Q: The target is a DUF2283 domain-containing protein from Bacteria.
Target sequence: MKVVKMFYDQEGDILEVRFAAGKEGKRTGIGLNEDVTLFCDCDYSEIQGLTILAYSKLVALPPQSLSELEEAPCEVKEKVRKLLQGERLQPFLSLENDGLRLHDVRVTQLASA
The starting binder is an antibody Fv, with a heavy chain (HC) and a light chain (LC), each numbered sequentially from its first residue: VH: QVQLKESGPGLVAPSQSLSITCTVSGFSLIDHSLNWVRQPPGKGLEWLGMIRGDGSTVYNSALKSRLSISKDNSKSQVFLKMNSLHTDDTARYYCARTGGRAMAYWGQGTTLTVSS VL: DIQMTQSPASLSASVGETVTITCRASGNIRRLLAWYQQKQGKSPQLLVYYWDDQADGVPSRFSGSGSGTQYSLKINSLQPEDFGSYYCQHYRRSQWTFGGGTKLEIK

The two are predicted to dock like this:
Amino acid sequence: MKVVKMFYDQEGDILEVRFAAGKEGKRTGIGLNEDVTLFCDCDYSEIQGLTILAYSKLVALPPQSLSELEEAPCEVKEKVRKLLQGERLQPFLSLENDGLRLHDVRVTQLASA
Amino acid sequence: QVQLKESGPGLVAPSQSLSITCTVSGFSLIDHSLNWVRQPPGKGLEWLGMIRGDGSTVYNSALKSRLSISKDNSKSQVFLKMNSLHTDDTARYYCARTGGRAMAYWGQGTTLTVSS
Amino acid sequence: DIQMTQSPASLSASVGETVTITCRASGNIRRLLAWYQQKQGKSPQLLVYYWDDQADGVPSRFSGSGSGTQYSLKINSLQPEDFGSYYCQHYRRSQWTFGGGTKLEIK
């Protein structure tokens, strides 16, 4: 699993992550909640990026709701839940009882692209 | 499904106070932040502030001393209050939901005229 | 606070032309920038977020670009429904600011 770029913006409190894309074409964004956005291919099969706002606050909190994902069509929700369990995202987040636990990666450096 | 609607007094005299209500449906105010944005006639958009799911607020620093945003989660309502109104406060006032993808949902707006 | 300078303030173009609208931030906004379209008498509608990602239902002829302090919205092959006002907005810090707007008019 290869991270191309990871950057924590301390002034903005924003984590930005980009993964190597295997699929060409138009990228799409998927809001999980007001602070967390995933980016993937148009078929929802490959994670290509992740943006987390208010990052330092969220990693200190209990699992966050998936309030925006719950507004997506059923088929999209199922595909995105599979992506959330994939290896690419495991360093950054995990699902816990339908909540989204965010991991603090500022204390560990992930593998480079 | 996600809907936002502003309602307010329409016309208010200078030096009085404004109260505008944003009523939402299709989502819970505990899970989402709401913004207030205004647009004076013929002018651009101006962000006023927001209230987060946990009730905390952030205000436009230029207007902070006159603004108050509050909400009633059980009624699905967010309130904008503004004191010491001036004719320059004449504008269309919008509420908009913040998401992981910026402000994707907006109300239709309500017009406030501040006039003697 | 980060200020947004949007240019041009107005722009005339014909159907089928390609136009570019530019926003400059007074500090680095790390691509946390959105573009909105507002037709006369209507509410703003999100076009692009995170500098180059299209909102749901937005035609592919709208594209964002940029980094750091300079960002652009490009509209390829203008359609009659594209005329109206456009606003950029950053959301990197707690103080969120709109650009001054660009009025796009039919020539």
Structures and binding effects here are all computed estimates, and only experiments could confirm them. The first step is HC glycine 99 to glutamine, in CDR-H3. What does it do?

A: This replacement is predicted to leave binding about the same, so the baseline stays as it was. Gly99 only grazes the target's Glu34 and Glu68, whereas Gln99 lies against Glu68. Nearby, HC Arg101 gains a salt bridge with the target's Asp35, but HC Gly100 loses a backbone hydrogen bond with Glu34 and LC Tyr50 loses one to Glu16. The gains and losses may roughly cancel.

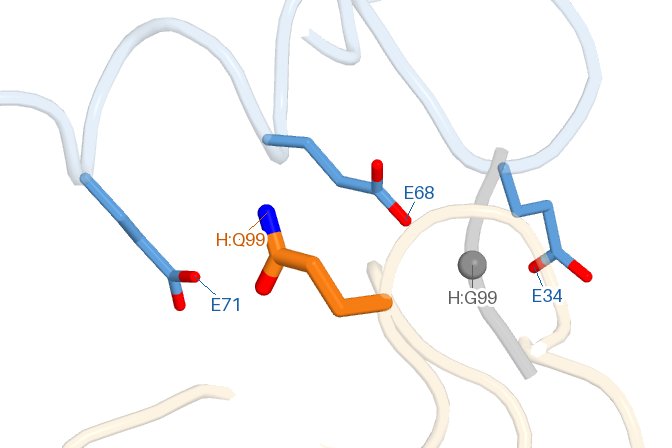
HC glycine 99 to glutamine, with the old side chain in gray, the new one in orange and the target's Glu34, Glu68 and Glu71 in blue. Only one of the repeated predictions is pictured each time, with dashes for its possible hydrogen bonds; only those that persist from model to model count as bonds in the text.

Q: The next step pairs two replacements: HC aspartate 54 to tyrosine, in CDR-H2, and HC glycine 100 to valine, in CDR-H3. How does the pair fare?

A: Together they are predicted to weaken binding, and the baseline is kept. Asp54 had a salt bridge with the target's Lys57, which an uncharged tyrosine cannot make. Gly100 had backbone hydrogen bonds with Glu34 and Thr37. The model finds no reliable placement for either new residue, and this step alone cannot say which one does the harm.

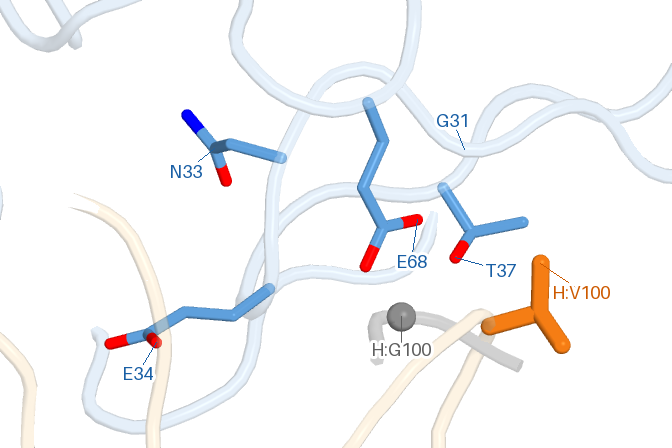
HC glycine 100 to valine, near the target's Gly31, Asn33, Glu34, Thr37 and Glu68.

Q: What about HC arginine 97 to asparagine, also in CDR-H3?

A: It is predicted to weaken binding greatly, and it is not carried forward. Arg97 forms a salt bridge with the target's Glu71. Asparagine is shorter and has no charge, so losing that pairing is a likely reason. The variant's own pose is too uncertain to show what Asn97 does instead.

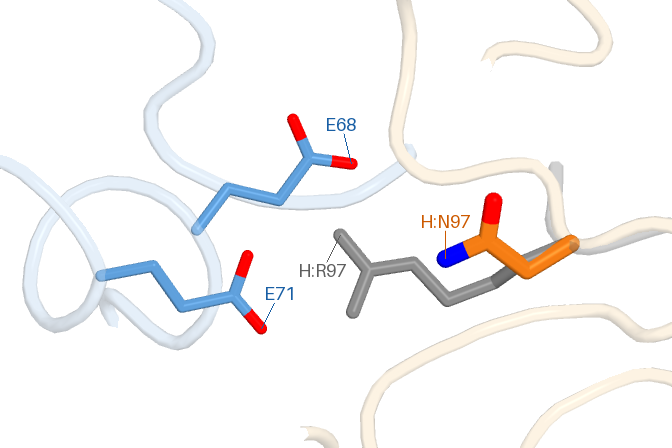
HC arginine 97 to asparagine, with the variant laid onto the earlier design's pose, beside the target's Glu68 and Glu71.

Q: Another pair follows: HC histidine 32 to phenylalanine, in CDR-H1, and LC arginine 93 to threonine, in CDR-L3.

A: The pair is predicted to strengthen binding and becomes the new baseline. Phe32 rests against the target's Ser67 and Glu68, just as His32 did. Thr93 has no lasting contact, while Arg93 had a salt bridge with Glu11. HC Gly53 gains a backbone hydrogen bond to Glu34. The benefit belongs to the pair, since neither replacement is tested alone here.

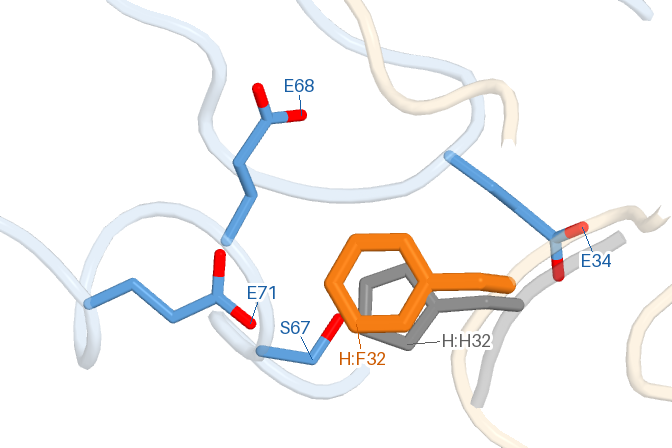
HC histidine 32 to phenylalanine, near the target's Glu34, Ser67, Glu68 and Glu71.

Q: On that baseline, what does HC aspartate 31 to arginine do, next door in CDR-H1?

A: Binding is predicted to weaken, so the baseline does not change. Arg31 still touches the target's Ser67, but the backbone hydrogen bond from position 31 to Ser67 is gone. So are two salt bridges elsewhere, HC Arg52 with Asp35 and HC Asp54 with Lys57. The much larger side chain may disturb how this edge settles.

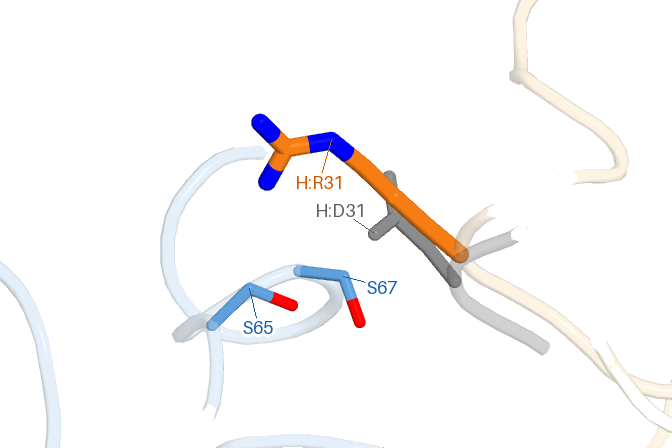
HC aspartate 31 to arginine, beside the target's Ser65 and Ser67.

Q: And LC arginine 92 to aspartate, in CDR-L3?

A: This replacement, too, is predicted to weaken binding, and it is dropped. Arg92 makes salt bridges with the target's Asp9 and Glu11, and Asp92 keeps no stable contact. The likely reason is charge: a negative side chain now faces two negative ones.

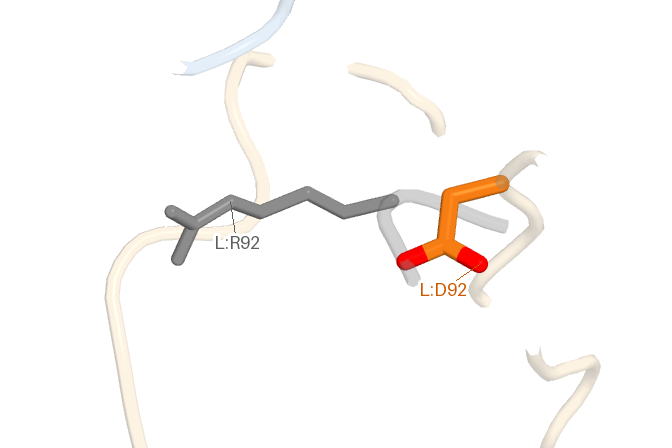
LC arginine 92 to aspartate, with the old binder laid onto the new pose; no target residue is close enough to be drawn.

Q: HC glycine 99 to glutamine comes up again, now on the newer baseline. Is the answer different?

A: No, predicted binding is again about unchanged, and the baseline stands. Gln99 makes only slight contact with the target's Glu68. HC Phe32 reaches Glu71, but HC Gly100 loses backbone hydrogen bonds with Asn33 and to Thr37, and HC Gly53 loses its own to Glu34. Those losses would suggest a weaker design, so the contacts don't explain the even result.

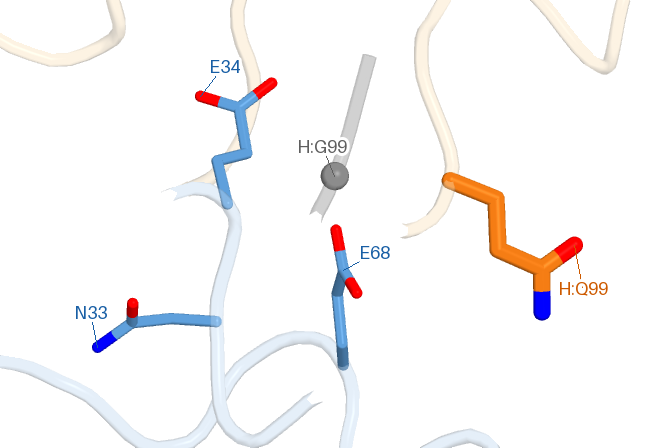
HC glycine 99 to glutamine on the later baseline, near the target's Asn33, Glu34 and Glu68.

Q: What if HC aspartate 31 goes to glycine instead?

A: That is predicted to strengthen binding, and Gly31 joins the baseline. The backbone hydrogen bond to the target's Ser67 remains, while the side chain's packing there disappears. The listed contacts show only a loss, so they do not explain the gain. They do suggest that the backbone matters more here than the aspartate side chain.

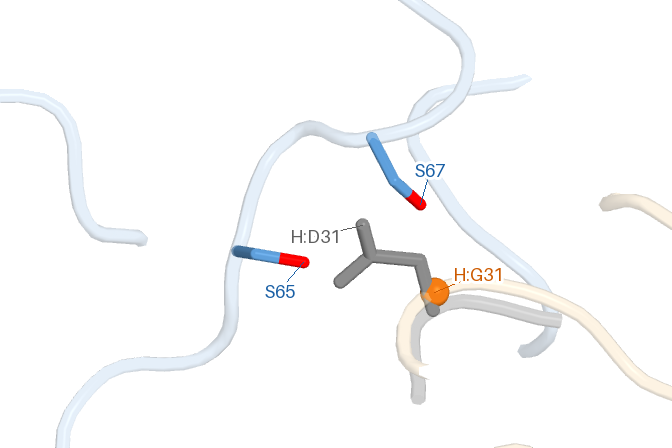
HC aspartate 31 to glycine, beside the target's Ser65 and Ser67.

Q: Next is HC glycine 100 to methionine, in CDR-H3.

A: It is predicted to weaken binding, and the baseline keeps Gly100. Met100 packs against the target's Gly29 and keeps a backbone hydrogen bond to Glu68, but those with Asn33 and to Thr37 are lost. HC Arg101 also loses its salt bridge with Glu68. The added bulk probably costs more than its new packing returns.

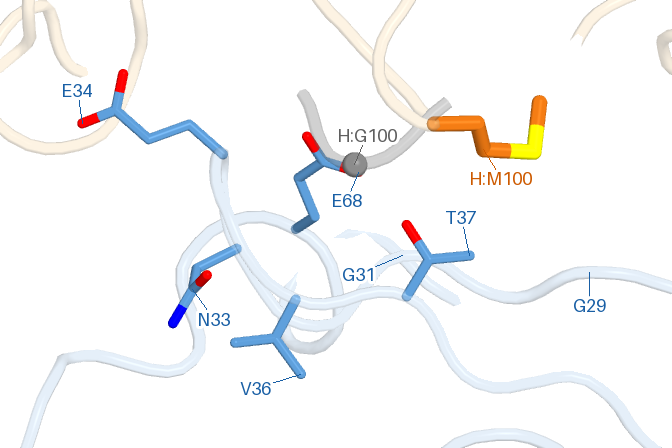
HC glycine 100 to methionine, among target residues including Gly29, Asn33, Thr37 and Glu68.

Q: How about LC arginine 30 to proline, in CDR-L1?

A: Predicted binding weakens, and the replacement is set aside. Pro30 still packs on the target's Phe7 and Asp9, as Arg30 does, but the salt bridge with Glu16 is gone. Proline has no charge to offer, which probably accounts for the loss.

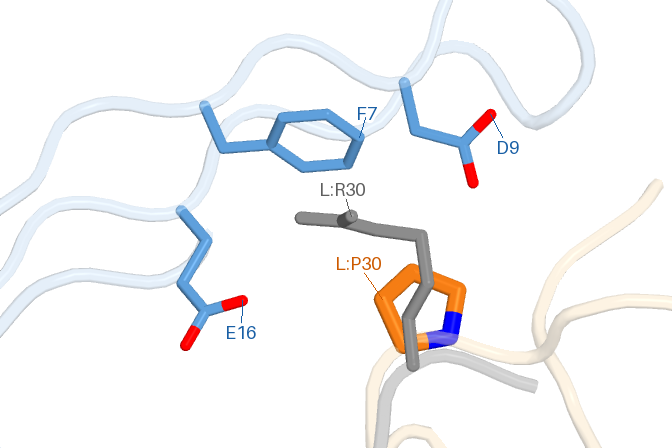
LC arginine 30 to proline, beside the target's Phe7, Asp9 and Glu16.

Q: And HC phenylalanine 32 to asparagine, in CDR-H1?

A: This one is predicted to weaken binding greatly, so Phe32 stays in the baseline. Phe32 packs on the target's Ser67 and Glu68, while Asn32 only brushes Glu34 and Ser67. A small polar side chain likely cannot replace the broad contact of an aromatic ring.

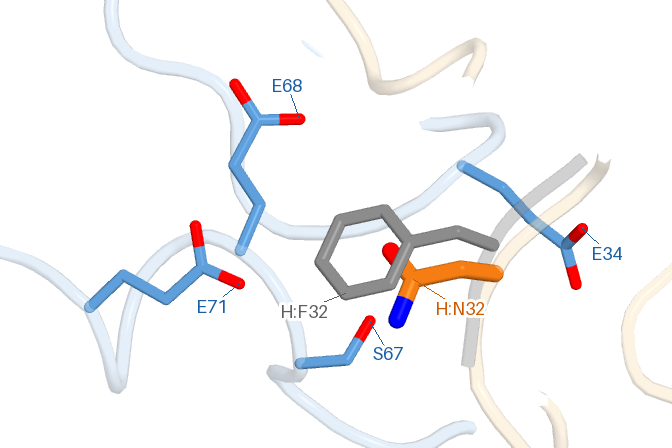
HC phenylalanine 32 to asparagine, near the target's Glu34, Ser67, Glu68 and Glu71.

Q: Then two together: HC phenylalanine 32 to valine, and LC tyrosine 49 to tryptophan, a framework position.

A: The pair is predicted to weaken binding greatly, and neither is kept. Val32 has the same faint contact with the target's Glu34 and Ser67 that Asn32 had. Trp49 packs on Gly29, Thr37 and Phe39, but loses the tyrosine side chain's hydrogen bond to the backbone of Gly29. The losses at both positions could contribute, and their shares cannot be separated.

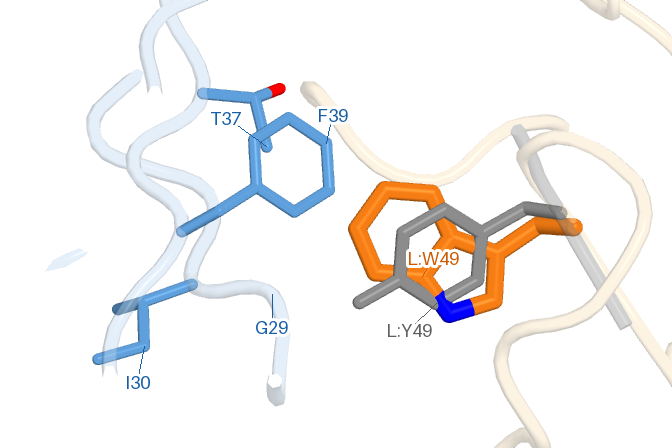
LC tyrosine 49 to tryptophan, near the target's Gly29, Ile30, Thr37 and Phe39.

Q: What does HC glycine 53 to serine do, in CDR-H2?

A: It is predicted to strengthen binding, and Ser53 enters the baseline. Gly53 already has a backbone hydrogen bond to the target's Glu34. Ser53 keeps it and adds one from its side chain. A small polar group beside an acidic residue is a plausible source of the gain.

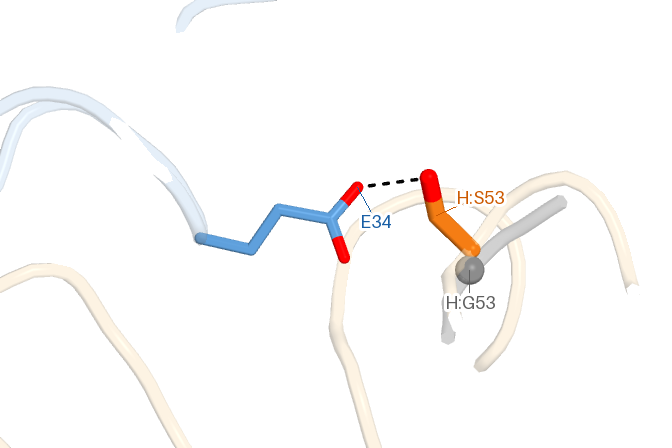
HC glycine 53 to serine, beside the target's Glu34.

Q: Back in CDR-H3, what about HC glycine 100 to glutamate?

A: Binding is predicted to weaken greatly, and the baseline holds. Gly100 has backbone hydrogen bonds with the target's Asn33 and to Thr37 and Glu68, and no dependable placement emerges for Glu100. Besides its bulk, it brings a negative charge close to Glu68, which may add repulsion.

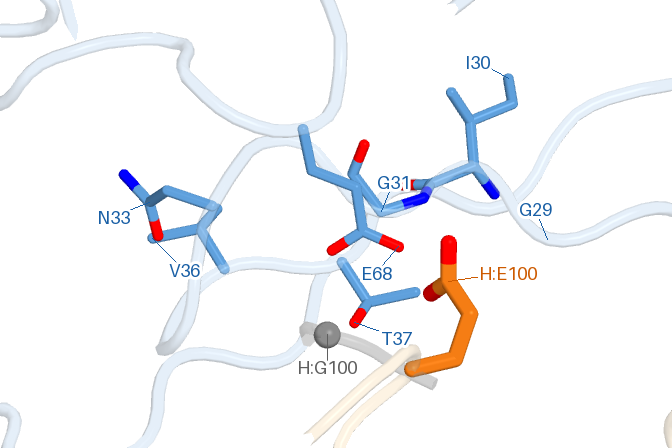
HC glycine 100 to glutamate, with the variant laid onto the earlier design's pose, among target residues including Asn33, Thr37 and Glu68.

Q: And HC glycine 100 to tryptophan?

A: Again the prediction is weaker binding, and Gly100 remains. Trp100 keeps the backbone hydrogen bond to the target's Glu68 but loses those with Asn33 and to Thr37. HC Arg101 loses its salt bridge with Glu68 as well. Bulk at this spot is the likely problem.

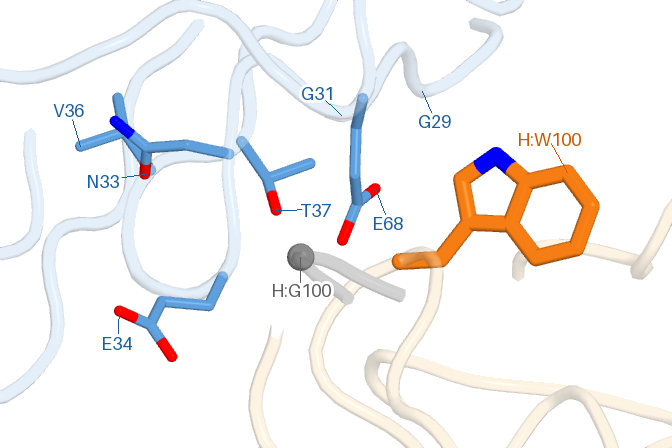
HC glycine 100 to tryptophan, among target residues including Gly29, Asn33, Thr37 and Glu68.

Q: Now LC aspartate 53 to valine, in CDR-L2?

A: It is predicted to strengthen binding, and the baseline takes it up. Asp53 has a salt bridge with the target's Arg27 and packs on Phe39. Val53 gives up the first and keeps the second. A greasy side chain probably suits Phe39 better than a charged one, and LC Asp52 still pairs with Arg27.

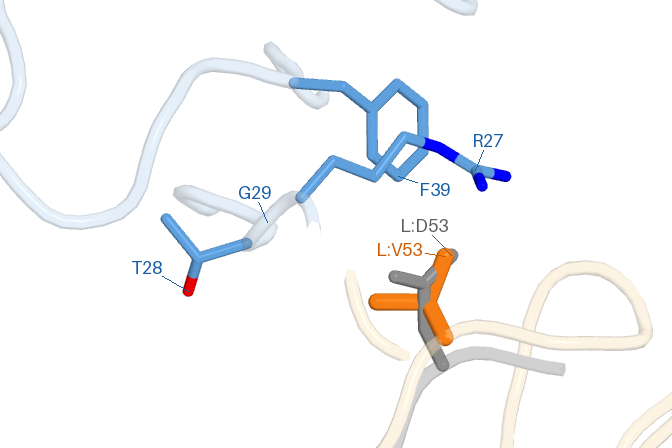
LC aspartate 53 to valine, near the target's Arg27, Thr28, Gly29 and Phe39.

Q: Where does the design end up?

A: The last baseline is the best design overall, and is predicted to bind far more strongly than the start. It carries HC Gly31, Phe32 and Ser53, and LC Thr93 and Val53.
Final sequence: VH: QVQLKESGPGLVAPSQSLSITCTVSGFSLIGFSLNWVRQPPGKGLEWLGMIRSDGSTVYNSALKSRLSISKDNSKSQVFLKMNSLHTDDTARYYCARTGGRAMAYWGQGTTLTVSS VL: DIQMTQSPASLSASVGETVTITCRASGNIRRLLAWYQQKQGKSPQLLVYYWDVQADGVPSRFSGSGSGTQYSLKINSLQPEDFGSYYCQHYRTSQWTFGGGTKLEIK

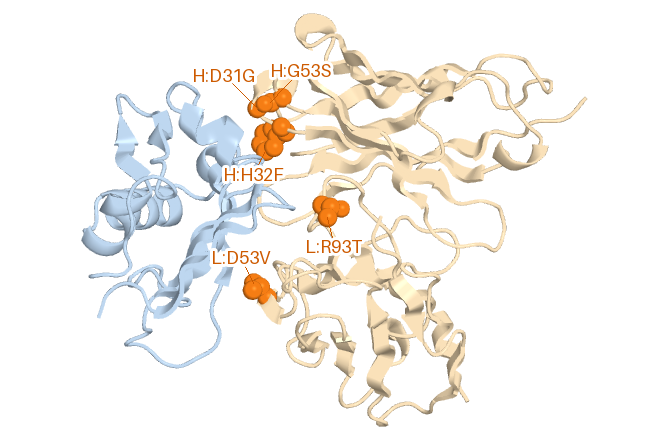
The whole final complex, with the target in pale blue, the binder in pale orange and the side chains that differ from the start as orange spheres.

Q: So what does this target want from a binder?

A: The predictions favor positive charge opposite its acidic residues. HC Arg97 faces Glu71, LC Arg30 faces Glu16, and LC Arg92 faces Asp9 and Glu11; each replacement tried there is predicted to weaken binding.

HC position 100 wants glycine, whose backbone bonds with Asn33, Thr37 and Glu68. Methionine, tryptophan and glutamate each look worse there, and so does valine, though it was tested only alongside another replacement. At HC position 31, glycine is favored over aspartate, and arginine is worse still.

HC position 32 favors a broad aromatic ring against Ser67 and Glu68. Asparagine alone is much worse; the evidence on histidine and valine comes from paired replacements. HC position 53 suits a small polar serine beside Glu34, and LC position 53 a hydrophobic valine against Phe39.

HC position 99 seems indifferent to glutamine. The separate effects of LC Thr93, LC Trp49 and HC Tyr54 remain unknown. Above all, the predictions advise against putting negative charge near the target's acidic residues or a side chain at HC position 100.